# Shaping a minibinder for a YtkA-like domain

The target is a YtkA-like domain-containing protein from Gemmatimonadota.

Target sequence: MISLRHTALLMLSLASAGCGKNPKALDVRLWSDNYTFRVTVDPMPPRAMEQTPYRIVVLDKKSGQPIETGEGRIFATSKDGANTNDGFKKEKELGTYSGRLFFATTGDWAMAIQFRREKNQRMPLERVDWIQGVRPESEPGS

Starting binder: SRAELRQKAEAYVFREGGDSLSFAELEALARRLLEAAERDPEARERFERLFEESDREHQERVFGRPR

Modelled complex:
């Protein structure tokens, strides 16, 4: 019965620039009834007015096994009504899916993922929500 | 703004469509809503109000307090 109140931004441990693969240090972790989601975004936090790749690893909550056969979608809505969403594409890594979002404005966005373990309309969808801060777009040159 | 309307329709349909439809069927429904909105300004206004209401509920779920 783990409350999800403590999952908002669990750890932004430092990330050294250029370390090989160290994706675990920068993920957001979310739990639904049956799934664990580990979400990374690059850059973190994302900038407005850029295509922003999200990577989502989905595990069965009880067994810890990666789920290879699911379908899902990621959504973001800003307080001023901007929207961006994308369907998950399966990546080659175990339990790993991707999506690309475009944040039109800065500030805090309401995020959601919907997911089910199999592409079967009778399989229940589960949803997790979180907050994503978005930085201003990069300034050209200086 | 067609891209913005499409994204709102997709968000609406996936949030409100529930478990009874496949993702492909939900995507098709979103396309049909968009096409109807393009052909009929009154339908567009009704759909935009529904989309805005659904977005507001999502915002309240994430940022607001439950009652």
């Amino acid at each position: 019965m783990i409350s999800l109140r403590h999952t908002a931004l669990l750890m932004l441990s430092l990330a050294s620039a250029g370390c090989g693969k160290n994706p675990k240090a920068l993920d957001v972790r979310l739990w639904s009834d049956n799934y664990t989601f580990r979400v990374t975004v690059d850059p973190m936090p994302p900038r407005a007015m850029e295509q922003t790749p999200y990577r989502i690893v989905v595990l069965d909550k009880k067994s810890g096994q990666p789920i290879e056969t699911g379908e899902g979608r990621i959504f973001a809505t800003s307080k001023d009504g901007a929207n961006t969403n994308d369907g998950f594409k399966k990546e080659k890594e175990l339990g790993t899916y991707s999506g690309r979002l475009f944040f039109a404005t800065t500030g805090d966005w309401a995020m959601a993922i919907q997911f089910r373990r199999e592409k079967n309309q009778r399989m229940p969808l589960e949803r997790v929500d979180w907050i994503q801060g978005v930085r201003p777009e990069s300034e050209p040159g200086s | 703004s067609r891209a913005e309307l499409r994204q709102k329709a997709e968000a609406y349909v996936f949030r409100e469509g529930g478990d009874s439809l496949s993702f492909a069927e939900l995507e098709a429904l979103a396309r049909r809503l968009l096409e109807a909105a393009e052909r009929d300004p009154e339908a567009r206004e009704r759909f935009e109000r529904l989309f805005e209401e659904s977005d507001r509920e999502h915002q309240e779920r994430v940022f607001g307090r439950p009652r």

Every structure and binding effect described here comes from computation, and none has been measured.

## The binder's loop and neighboring helices

Is S20P/L21Q predicted to be a gain-of-affinity mutant? No, predicted affinity falls sharply. In the starting binder, the first parent sequence, S20 grazes target Q121 and the backbone of L21 hydrogen-bonds to target R116. The mutant has no reliable modelled placement. Proline restricts the backbone and may distort this loop, though its effect cannot be separated from the glutamine's.

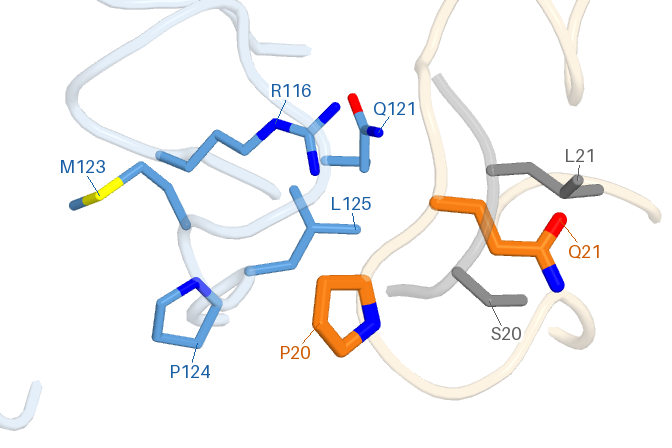
S20P/L21Q near target R116, Q121 and L125, with old side chains in gray, new ones in orange and target residues in blue. Dashes in these pictures mark polar contacts in a single prediction; only those that persist from model to model count as bonds in the text.

Could F14Y/H58N cost the binder some of its predicted grip? Yes, the modelled grip loosens greatly. Binder F14, in helix 1, rests against target R73 and F75, while H58, in helix 3, hydrogen-bonds to target T77 and lies on A110 and M111. Tyrosine adds a hydroxyl and asparagine offers less packing surface. Either might matter, but the mutant's position is too uncertain to tell.

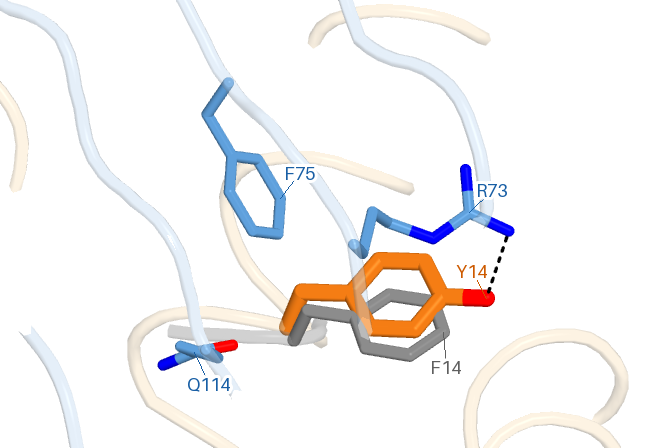
F14Y beside target R73, F75 and Q114.

True or false: compared with the parent sequence, E10H/F63W changes predicted binding very little. False; it deteriorates badly, and no convincing complex emerges. In the parent, binder E10 hydrogen-bonds to target N85, and F63, in helix 3, nestles among target K79, D108, W109, A110 and I131. Tryptophan may fit that site poorly, or the change at position 10 may be responsible.

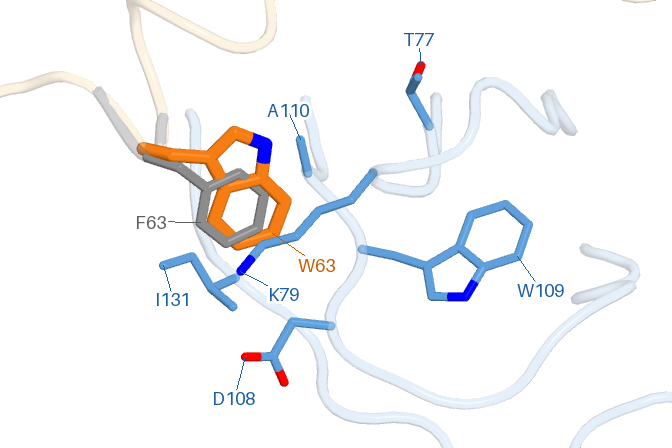
F63W among target K79, D108, W109, A110 and I131.

Before S22A/R61V goes on an order sheet, is it expected to hurt binding? Yes, predicted binding suffers. The binder's loop touches target Q121 with either serine or alanine at 22. In helix 3, however, valine gives up R61's salt bridge to target D129 and its packing against R127, and finds no lasting partner. Binder D19 also loses contacts with target P124 and L125. Removing a like charge beside target R127 apparently does not make up for these losses.

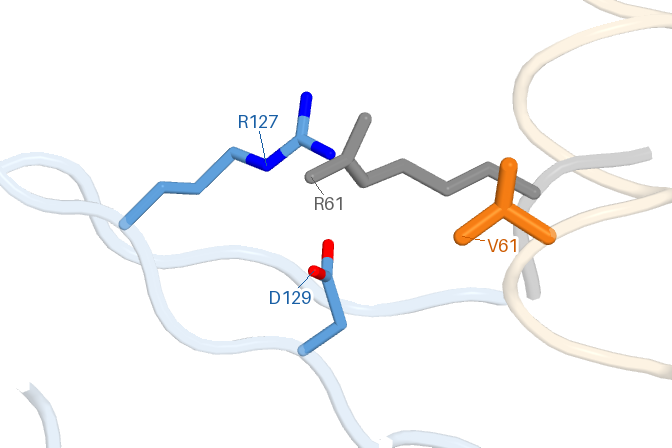
R61V beside target R127 and D129.

## Around target R73 and R116

If the budget covers only mutants predicted to bind better, does F23L/R61N qualify? It doesn't; computed binding goes far down, with no dependable placement on the target. Binder F23, in helix 2, normally spreads across target E71, G72, R116 and L125. Leucine lacks its flat ring, and asparagine at 61 cannot form a salt bridge with target D129, so both sites could be weakened.

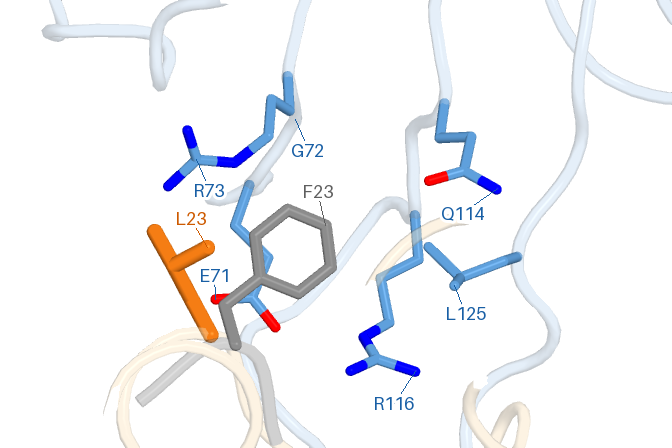
F23L near target E71, G72, R116 and L125, with the mutant laid onto the parent's pose.

Does F14V/F23W cost anything in predicted binding? Yes, a great deal is lost. The mutations shrink the binder side chain lying on target R73 and F75 and enlarge the one over target G72. The resulting complex is too uncertain to interpret, but extra bulk at one site does not appear to compensate for less at the other.

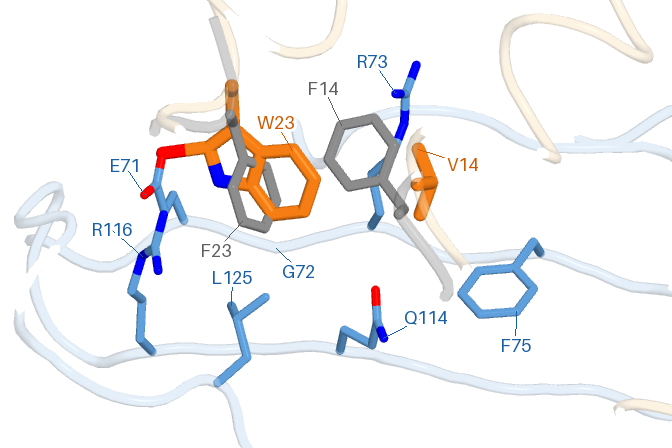
F14V/F23W near target G72, R73, F75, R116 and L125.

Is L21Y/E57R a gain-of-affinity mutant in the model? Yes, predicted affinity improves, and it becomes the parent sequence. Binder Y21 keeps the backbone hydrogen bond to target R116, and binder G18 adds another to the same residue. Position 57, in helix 3, has no persistent target contact before or after, while binder H58, Q59 and V62 each lose some packing. Better anchoring around the loop may explain the gain, but neither mutation can be credited alone.

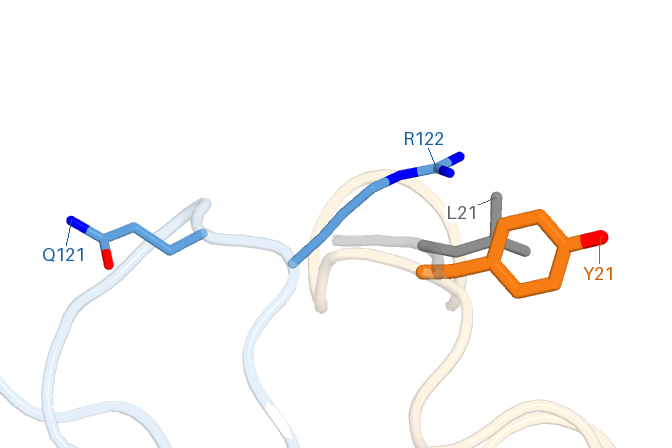
L21Y near target Q121 and R122.

Could F14Q/F51S loosen the modelled grip? Yes, the predicted grip is far weaker, and the binder has no trustworthy pose. Both mutations replace a ring with a polar side chain: F14 had covered target R73 and F75, and F51, in helix 3, had leaned on target N83. Losing that much nonpolar surface is a plausible cause.

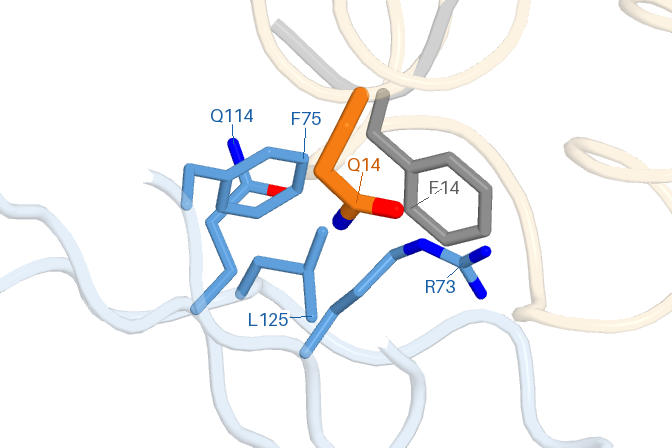
F14Q near target R73, F75, Q114 and L125, with the mutant laid onto the parent's pose.

## The target's A110 to A112 patch and its surroundings

True or false: G18A/H58F leaves predicted binding about where it is. False; it improves greatly, and both mutations join the parent sequence. Binder H58, which in the preceding parent hydrogen-bonds to target R127, gives way to a phenylalanine lying across target T77, A110, M111 and A112. The small alanine side chains plausibly leave room for a flat, nonpolar ring. Binder A18 retains the backbone bond to target R116 and may also steady helix 1, so the credit could be shared. The gain comes despite binder D19 losing its hydrogen bond to the backbone of target L125.

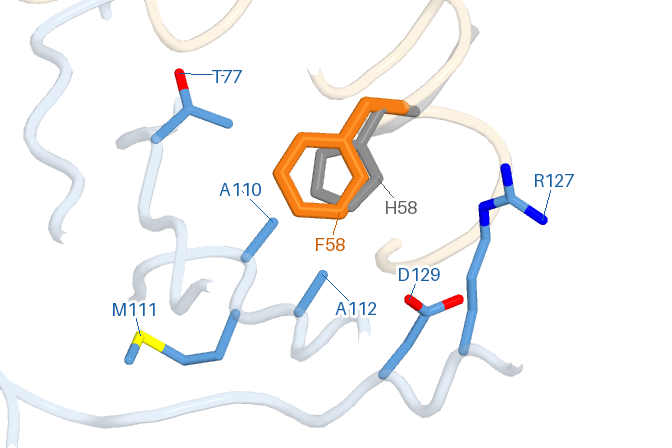
H58F beside target T77, A110, M111, A112 and R127.

Before ordering E10V/F58E, should we expect it to hurt binding? Yes, predicted binding suffers severely, and the mutant cannot be placed with confidence. Valine removes the salt bridge that binder E10 now makes with target R73. Glutamate at 58 replaces the ring on target A110, M111 and A112 with a charge, which would probably be costly to bury there.

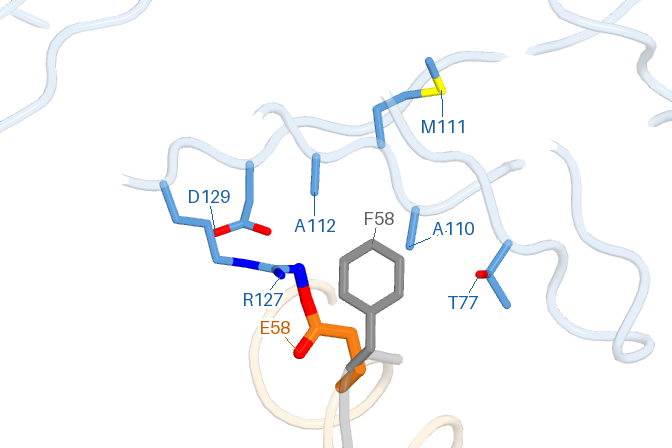
F58E near target T77, A110, M111, A112 and D129.

With funds only for predicted improvements, does F14W/R61E qualify? It doesn't; modelled binding drops steeply. Binder W14 keeps the contacts with target R73, F75 and Q114 and extends to G72 and L125. E61 forms a salt bridge with target R127 in place of R61's bridge to D129, while binder R65 ends up near the like-charged R127. That repulsion may contribute, but the contacts do not readily explain so large a loss.

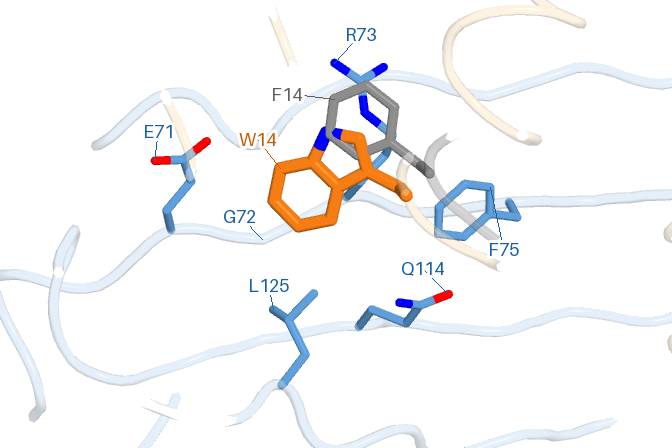
F14W among target G72, R73, F75, Q114 and L125.

Does F14H/F58L cost us any predicted binding? Yes, some is lost. Binder H14 still sits on target R73 and F75 and adds a hydrogen bond to R73. L58 reaches target T77 and A112 but no longer A110 or M111. Elsewhere, binder Q7 loses hydrogen bonds to target N85, and binder F23 slips off target L125. Thinner coverage at 58 is one likely contributor, which the new bond at 14 does not appear to offset.

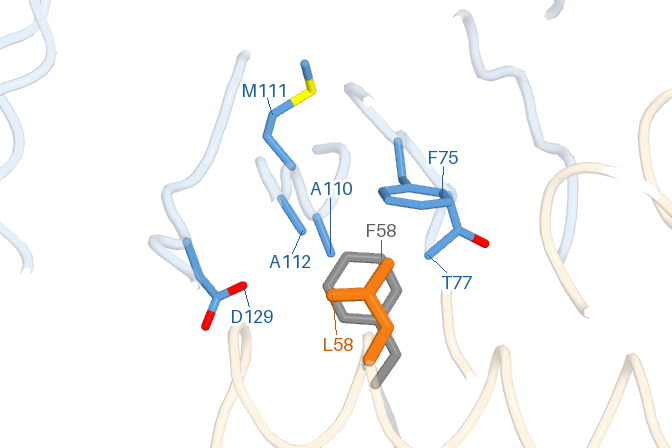
F58L beside target T77, A110, M111 and A112.

Is L34F/F47L computed to raise affinity? Yes, predicted affinity improves, and the pair is carried into the parent sequence. Neither binder position, 34 in helix 2 or 47 in helix 3, has a lasting contact with the target before or after. Yet binder Q7 gains a backbone hydrogen bond to target N83, and binder Q59 settles against target K79. The exchange may adjust how the binder's helices fit together, so any benefit seems indirect.

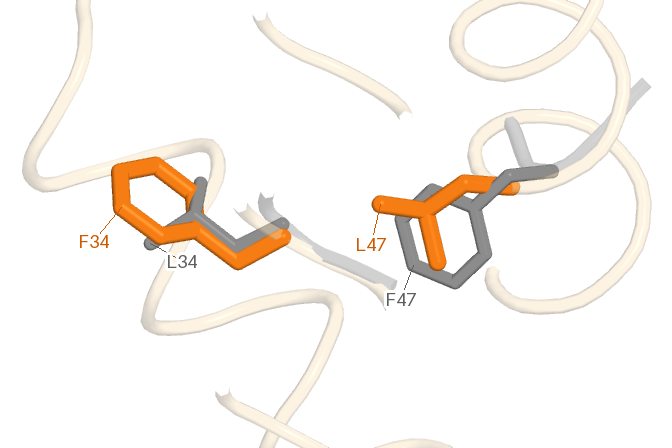
L34F/F47L, with no target residue close enough to be drawn.

Could E25D/F58V weaken the predicted grip? Yes, it loosens markedly in the model. Binder position 25, in helix 2, stays clear of the target. F58 in this parent spans target F75, T77, A110, M111 and A112, whereas valine only brushes A110. Binder F51 also leaves target N83, and binder D55 loses its hydrogen bond to target T77. Valine seems too short for the patch, although both new residues are also less favorable in a helix.

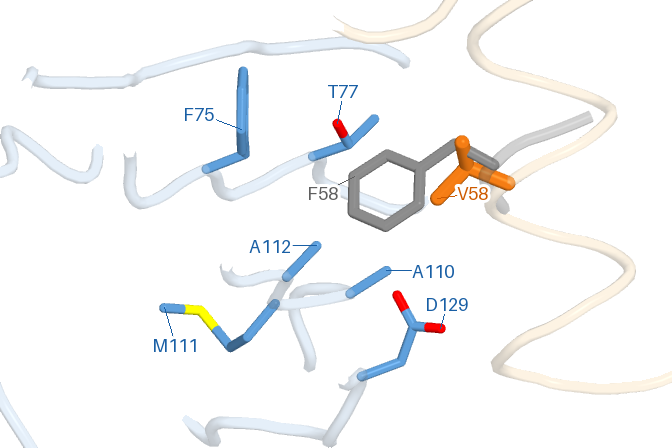
F58V near target F75, T77, A110, M111 and A112.

## The target's N85, G72 and I131 sites

True or false: Q7E/F23M makes little difference to predicted binding. False; it deteriorates sharply. In helix 1, binder E7 keeps the backbone bonds to target N83 and N85 but loses glutamine's other hydrogen bonds to N85, perhaps because glutamate's side chain cannot donate one. Binder M23 touches target E71 and G72 but misses Q114, R116 and L125, which F23 covered. Binder F14 also loses its backbone bond to target Q114, and binder D19 its salt bridge to target R127.

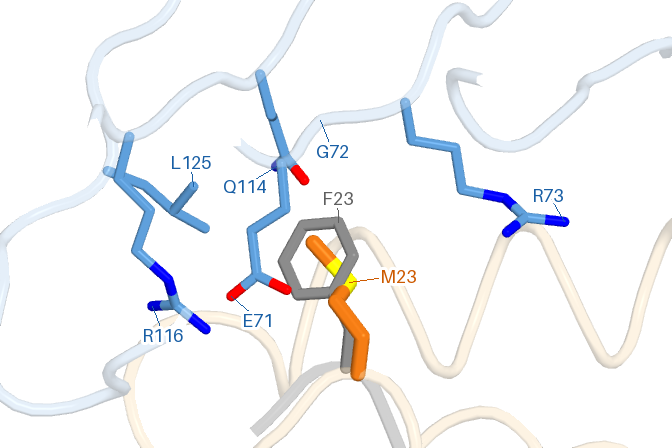
F23M near target E71, G72, Q114, R116 and L125.

Before A11G/F63Y is ordered, is it predicted to harm binding? Yes, computed binding suffers heavily. Binder A11 only skims target F75, N83 and N85, and glycine still skims F75 and N85, though it may destabilize helix 1. Binder Y63 holds on to target A110 and I131 but loses K79, D108 and W109, and binder Q59 also leaves K79. The added hydroxyl may keep the ring from seating as phenylalanine does.

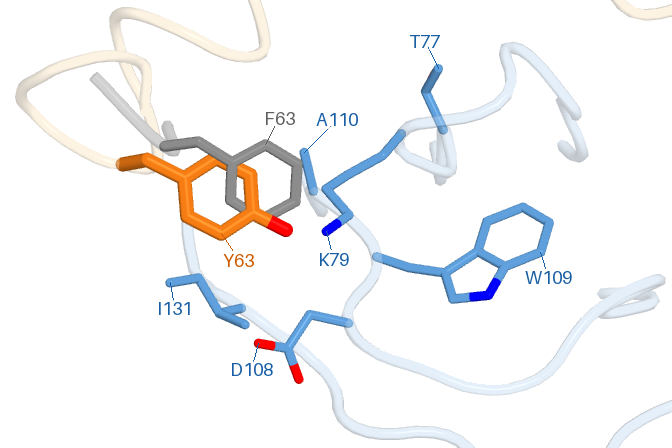
F63Y among target K79, D108, W109, A110 and I131.

On a budget reserved for predicted gains, does F23M/V62M qualify? It doesn't; modelled binding falls a long way, and no credible pose is found. Methionine again replaces the binder's ring over target G72. At 62, a long, flexible side chain replaces a compact valine that fits against target A110, D129 and I131. Since F23M is present too, the harm from V62M itself is unknown.

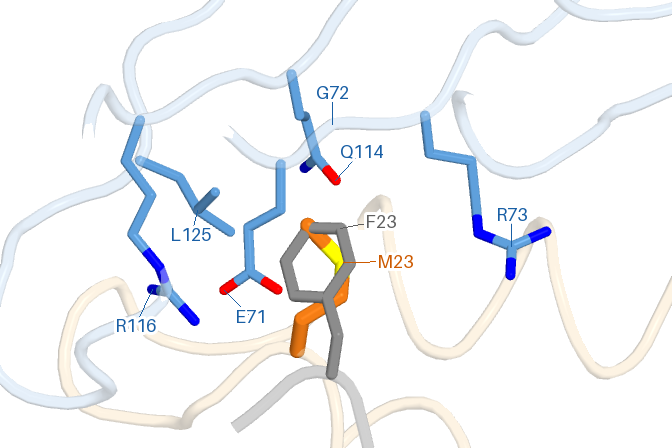
F23M beside target E71, G72, R73, R116 and L125.

Does A11D/F23T carry a cost in predicted binding? Yes, a large one, and the binder shifts on the target. Binder T23 only glances off target E71, leaving the rest of the ring's site uncovered. Binder D11 presses against target N83, while binder Q7 loses hydrogen bonds to target N83 and N85. Weakening the anchors in both helix 1 and helix 2 could account for the shift.

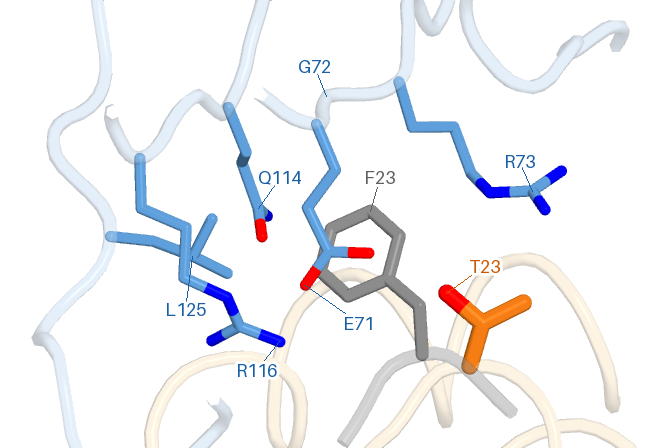
F23T near target E71, G72, Q114, R116 and L125.

## What this target wants from a binder

The best design overall carries G18A/L21Y/L34F/F47L/E57R/H58F. It is predicted to bind far better than the starting binder, with a confidently modelled interface.

Final binder: SRAELRQKAEAYVFREGADSYSFAELEALARRLFEAAERDPEARERLERLFEESDRRFQERVFGRPR

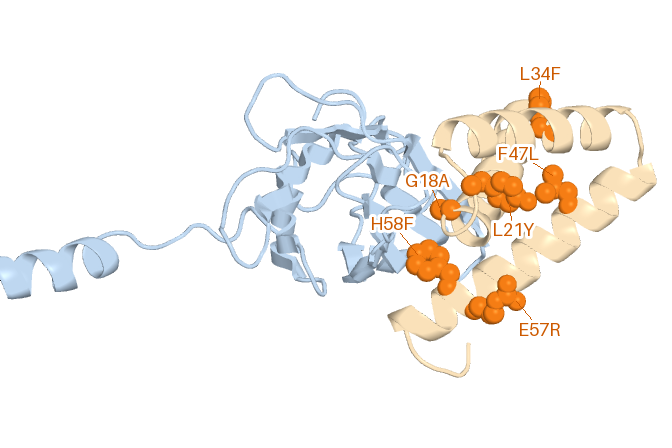
The final complex, with the target in pale blue, the binder in pale orange and side chains that differ from the start as orange spheres.

The predictions favor phenylalanine at four binder positions: 14 on target R73 and F75; 23 across target E71, G72, Q114, R116 and L125; 58 over target F75, T77 and A110 to A112; and 63 between target K79 and I131. Every mutant replacing one of these rings fares worse, even with another aromatic. Each carries a second mutation, so the case rests on the overall pattern.

Around the rings, the favored design has glutamine at 7 for hydrogen bonds to target N85, and backbone bonds from 18 and 21 to target R116. Binder E10, D19 and R61 pair with target R73, R127 and D129, respectively. Along helix 3, binder F51 rests on target N83, D55 and Q59 engage target T77 to K79, and compact V62 fits beside target A110 and I131. Binder F34 and L47 appear to help as a pair from outside the interface.

The predictions argue against short or charged side chains at 58, smaller or bulkier replacements for the other rings, and giving up the positive charge at 61. More tentatively, they disfavor proline at loop position 20 and glycine or aspartate at 11.